The target is the bacterial large ribosomal subunit protein bL27.

Target sequence: MGRKKQGNGRDSNPKRRGVKVFDGQIVKPGNIIIRQKGTHFVPGPGTYMGSDCTIHAAREGMVVFSTTKGKKLISVVSPTTA

Starting binder sequence: DEERYRRSIRMVRKFDVPDLEYLLRRLKERIRELSKDPKYAEELRFIMRIYREIRRILEEKRRRESQ

Structure prediction before any mutation:
């Protein structure tokens, strides 16, 4: 069975929610942090960008936004000692 | 809202002192940025709440570790 367990999140597309993951909010791997139509935000440590420019969490941790040279960076900070 | 806050604080308690210090620096910068634009007032309130609690937790950990 090649059908990946999509979970139930696929049809609950966050476009309607105006998804805002605040600084300090916890995310899990795969969670959408921001949907964008271009690269206004770029992926930093602990995140990755999908083909639609959506930025996802690559690990569980706390989301931190920062600005570097006019670009907005999104990072996920995880505890080192778990 | 409140559930997001509680989840964040549960994670924060798992960080050691250097990680908490790093987070405080990042959040302080972010607070400074967001305070310039009143349309981010809700986000700013959430971040300030997290920042304040991280400071409290850091102080607790320092006290216990320097005991």
């Amino acid at each position: 069975m090649g059908r990946k367990k999509q979970g139930n999140g696929r049809d609950s597309n966050p476009k309607r929610r105006g998804v805002k993951v605040f600084d300090g909010q916890i995310v899990k791997p795969g969670n959408i942090i921001i949907r964008q139509k271009g690269t206004h935000f770029v992926p930093g440590p602990g995140t990755y960008m999908g083909s639609d420019c959506t930025i996802h969490a690559a690990r569980e941790g706390m989301v931190v936004f920062s600005t570097t040279k006019g670009k907005k960076l999104i990072s996920v900070v995880s505890p080192t000692t778990a | 809202d409140e559930e997001r806050y509680r989840r964040s604080i549960r994670m924060v308690r798992k960080f050691d002192v250097p990680d908490l210090e790093y987070l405080l620096r990042r959040l302080k910068e972010r607070i400074r940025e967001l305070s310039k634009d009143p349309k981010y007032a809700e986000e700013l309130r959430f971040i300030m709440r997290i920042y304040r609690e991280i400071r409290r937790i850091l102080e607790e950990k320092r006290r216990r570790e320097s005991q």

All structures and binding outcomes here are computed, not measured.

Step 1. Binder E43 rests against target F22, near the negative charge of target D23. Should E43Q be kept for affinity maturation?

Result: Yes; it is predicted to boost binding and enters the working design, on which the following changes are made. Q43 still touches target F22, and the gain probably comes from removing repulsion with D23.

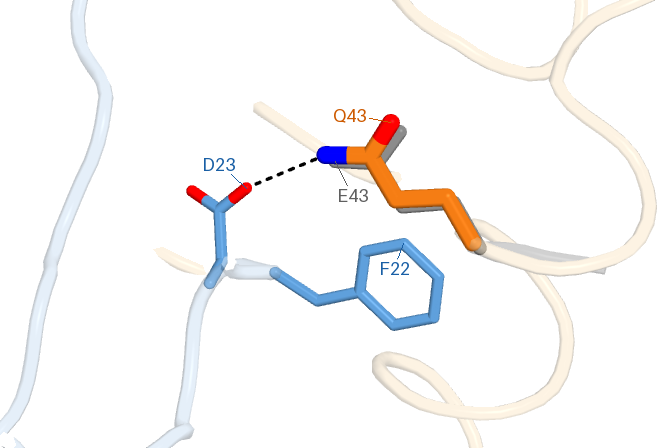
E43Q beside target F22 and D23, with the old side chain gray, the new one orange and target residues blue. The close-ups each come from a single predicted structure, whose polar contacts are dashed; some don't hold up in repeat predictions, and the text doesn't count them.

Step 2. Binder D19 hydrogen-bonds to target T80, and binder F46 covers target F22, G24 and Q25. Would D19F+F46N make the complex more or less stable?

Result: Less stable, by prediction, so the pair is dropped. F19 trades the hydrogen bond for contact with target V77, N46 only grazes target F22, and binder R4 and S8 lose their hydrogen bonds. Either change could be responsible.

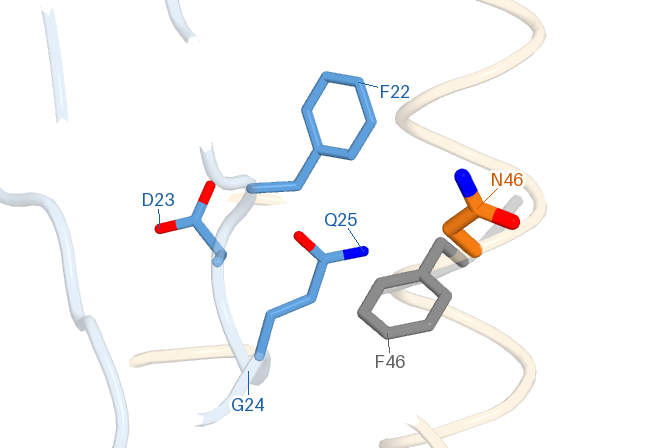
F46N with target F22, D23, G24 and Q25.

Step 3. Binder R26 lies against target V64 and hydrogen-bonds to S66, while binder I47 touches target D23. Tighter or looser binding after R26E+I47L?

Result: Much looser, as modelled, and neither is kept. The binder can no longer be placed reliably. Reversing the charge at 26 is a plausible cause, but this step cannot separate the changes.

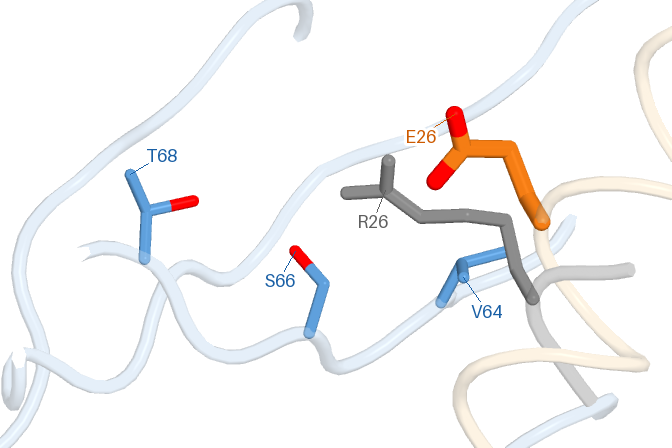
R26E with target V64, S66 and T68.

Step 4. Binder I54, in helix 3, makes no lasting contact with the target. True or false: I54M strengthens binding.

Result: True, predicted binding improves, and I54M joins the working design. M54 meets target M62, probably because its longer, flexible side chain reaches a nonpolar surface that isoleucine cannot.

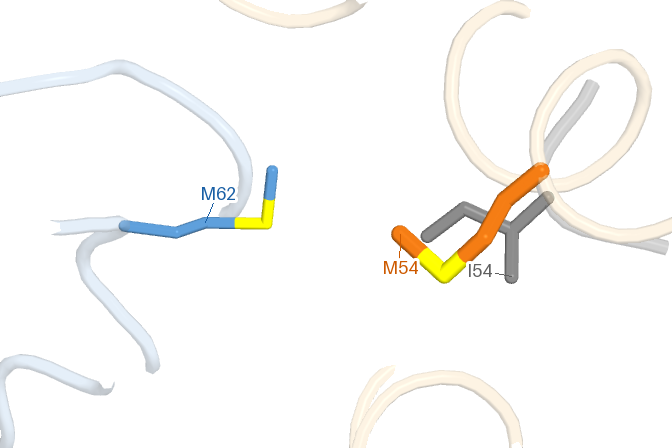
I54M with target M62.

Step 5. Binder R4, in helix 1, touches and hydrogen-bonds to target Q25. Should R4A be carried forward?

Result: Optional; predicted binding seems unaffected, and R4 stays. A4 hardly reaches target Q25, which suggests that the hydrogen bond contributes little.

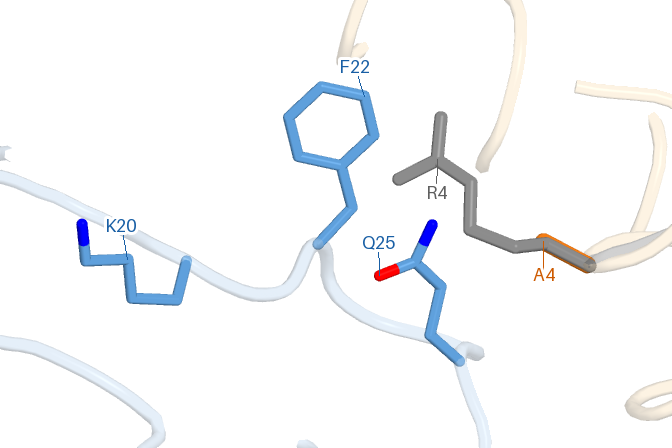
R4A with target K20, F22 and Q25.

Step 6. Binder K14, in helix 1, leans on target P79. With K14S, would the complex be more or less stable?

Result: Far less stable in the prediction, so K14 remains. No dependable binding arrangement emerges. Serine may be too short to cover the proline ring, or the lost positive charge may matter.

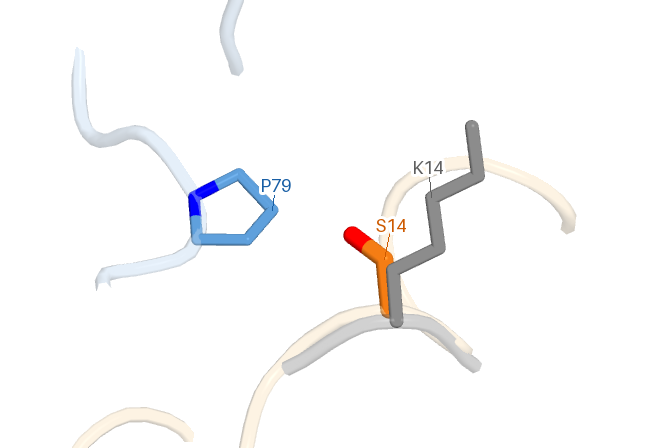
K14S, overlaid on the earlier design's pose, with target P79.

Step 7. Binder D19, in helix 2, hydrogen-bonds to target T80, while binder K39, in a loop, has no regular target partner. Tighter or looser after D19E+K39E?

Result: Tighter, as computed, and both enter the working design. E19 keeps a hydrogen bond to target T80, adds one to its backbone, and rests on P79 and T80. E39 makes no stable contact. The extra reach at 19 is a likely explanation, though a charge effect from K39E cannot be excluded.

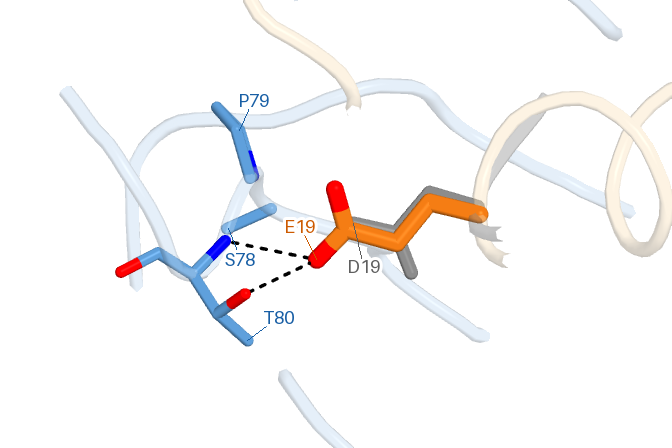
D19E with target S78, P79 and T80.

Step 8. Binder I47, in helix 3, sits against target D23. True or false: I47L alone strengthens binding.

Result: False; predicted binding is essentially unchanged, and I47 stays. The similarly sized leucine also touches target D23, while contacts elsewhere are both gained and lost. This points toward R26E as the main problem in step 3.

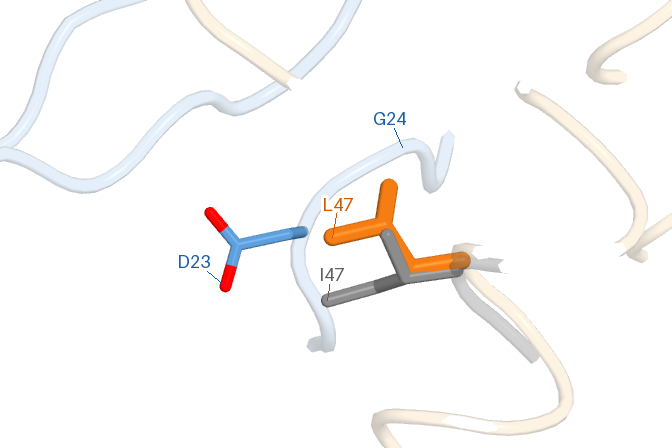
I47L with target D23 and G24.

Step 9. Binder K14 still lies on target P79. Should K14R go into affinity maturation?

Result: Optional; modelled binding is about the same, so K14 is retained. R14 also covers target P79. Given the serine result, a long, positively charged side chain seems to suit this position.

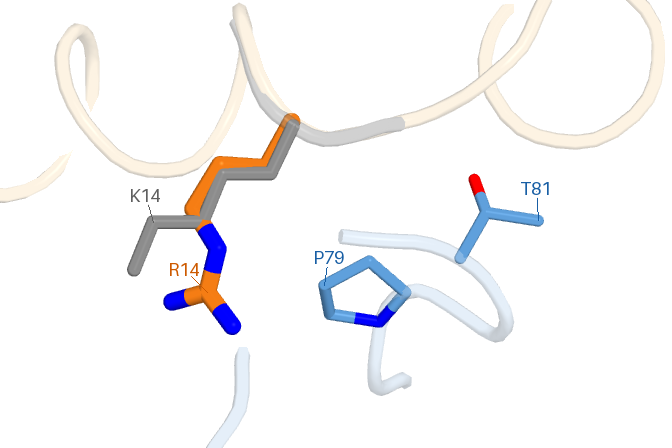
K14R with target P79 and T81.

Step 10. Binder R4 now touches target F22 and Q25, hydrogen-bonding to the latter. Would R4Q leave the complex more or less stable?

Result: About equally stable, by prediction, and the change is not adopted. Q4 merely brushes target Q25 and I26, again suggesting that the arginine's contacts are dispensable.

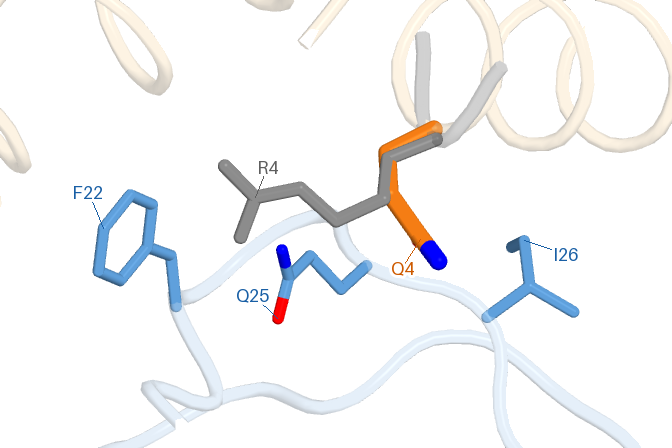
R4Q with target F22, Q25 and I26.

Step 11. Binder F15, in a loop, spans target V77, S78 and P79, and binder E42 touches target F22. Tighter or looser after F15T+E42G?

Result: Predicted to be much looser, so both are discarded. The binder's placement becomes uncertain. Threonine offers less nonpolar surface than phenylalanine, and glycine may loosen helix 3; either could contribute.

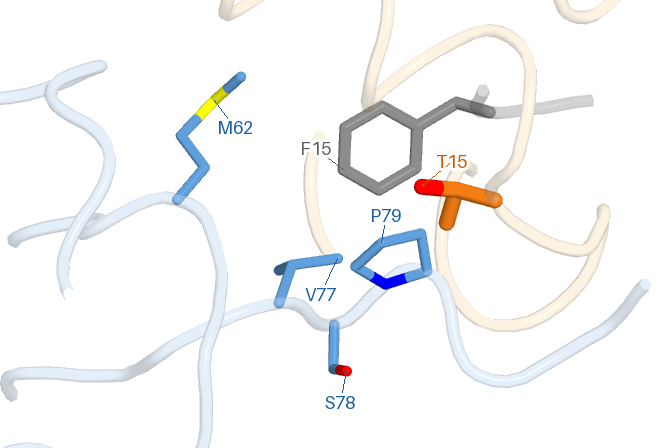
F15T with target M62, V77, S78 and P79.

Step 12. Binder S8, in helix 1, hydrogen-bonds to the backbone of target G24 and touches I26. True or false: S8L strengthens binding.

Result: False; predicted binding gets far weaker, and S8 stays. L8 contacts target G24, I26 and M62 but cannot make the hydrogen bond, and binder F46 loses contact with target F22 and G24. The added bulk probably wedges the surfaces apart.

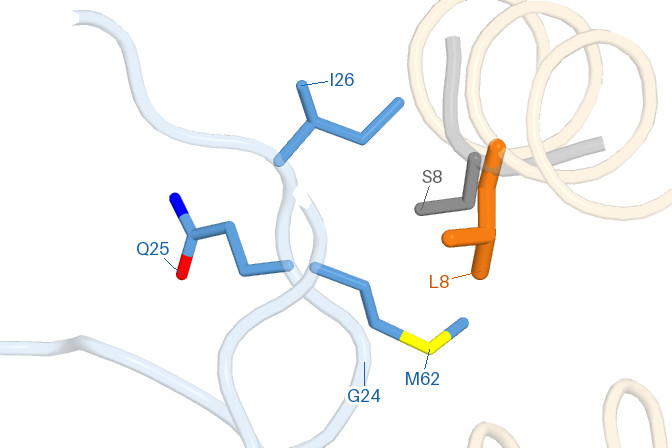
S8L with target G24, Q25, I26 and M62.

Step 13. Binder R4 contacts target F22 and Q25, while binder E19 rests on target P79 and hydrogen-bonds to T80. Should R4G+E19N be carried forward?

Result: No; the pair is expected to undermine binding. G4 has no lasting contact, and N19 only skims target S78 and T80. Since position 4 tolerates alanine and glutamine, the lost E19 hydrogen bonds are the likelier cause, although glycine could also destabilize helix 1.

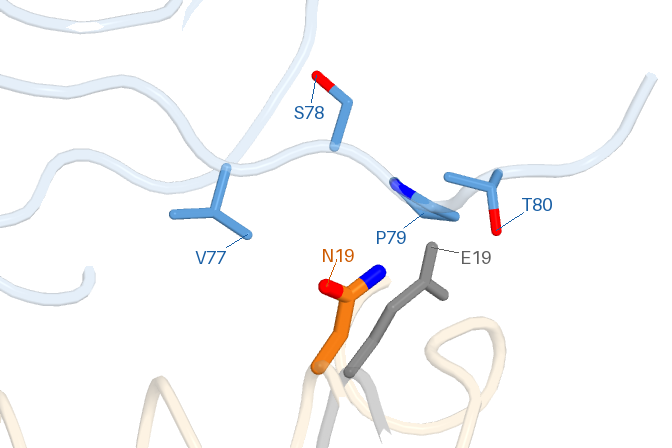
E19N with target V77, S78, P79 and T80.

Step 14. Binder R30 forms a salt bridge with target D23 and touches F65; binder L34 has no consistent target contact. Would R30H+L34D make the complex more or less stable?

Result: Far less stable, as modelled, so neither is kept. H30 still touches both target residues, but a hydrogen bond replaces the salt bridge, and binder M11 and L23 lose contacts. The missing charge pair may be responsible, as may aspartate unsettling helix 2.

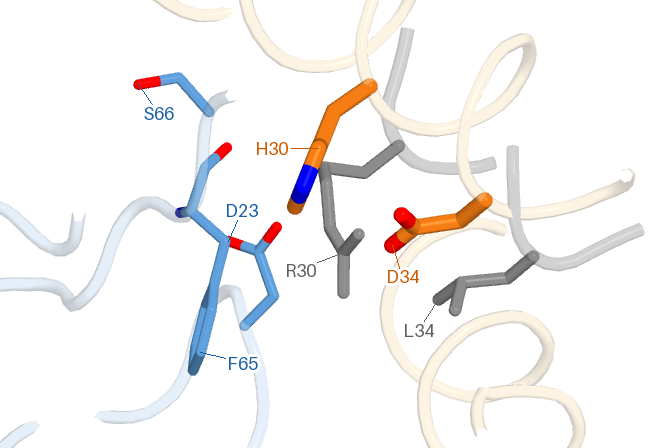
R30H+L34D with target D23, F65 and S66.

Step 15. Neither binder E29, in helix 2, nor binder Y40, in a loop, steadily touches the target. Tighter or looser after E29P+Y40K?

Result: Tighter, by prediction, and both join the working design. Neither new residue engages the target, and binder M11 loses contact with target G61. The contacts do not explain the gain, and proline usually disrupts helices.

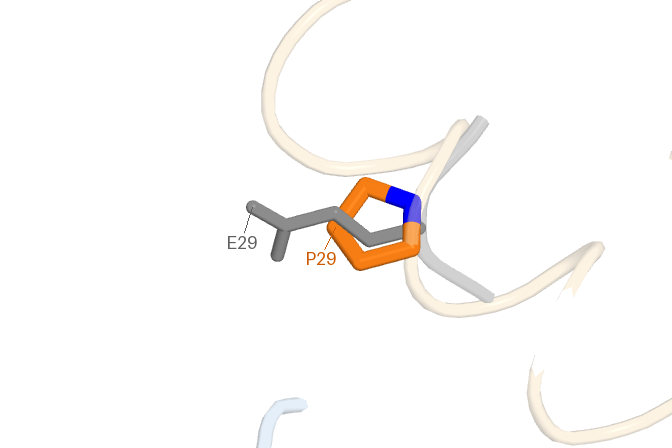
E29P, with no target residue near enough to draw.

Step 16. Binder Y22, in helix 2, lies against target V77. True or false: Y22W strengthens binding.

Result: False; computed binding gets weaker, and Y22 stays. W22 still touches target V77, but binder L23 parts from target M62, perhaps because the larger ring disturbs the neighbouring fit.

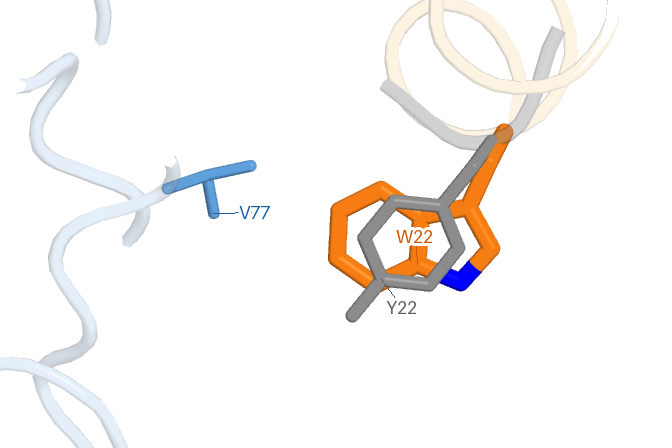
Y22W with target V77.

The best design overall carries D19E+E29P+K39E+Y40K+E43Q+I54M and is predicted to bind far better than the start, with a confidently modelled interface.

Final binder sequence: DEERYRRSIRMVRKFDVPELEYLLRRLKPRIRELSKDPEKAEQLRFIMRIYREMRRILEEKRRRESQ

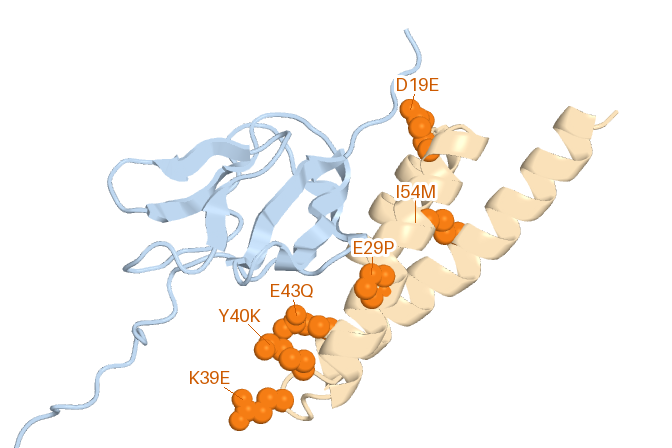
The final complex, with the target pale blue, the binder pale orange and side chains that differ from the start as orange spheres.

Against bL27, the predictions favor a small hydrogen-bonding serine at binder position 8, lysine or arginine at 14 over target P79, neutral glutamine at 43 near target D23, and methionine at 54 reaching target M62. Paired changes suggest, less firmly, keeping phenylalanine at 15 and 46, glutamate at 19 for target T80, and arginine at 26 and 30 for target V64 and D23. Binder position 4 tolerates shorter side chains, and 47 accepts leucine. The predictions argue against bulk at 8, a short side chain at 14, tryptophan at 22, and negative charge at 43 or, probably, at 26.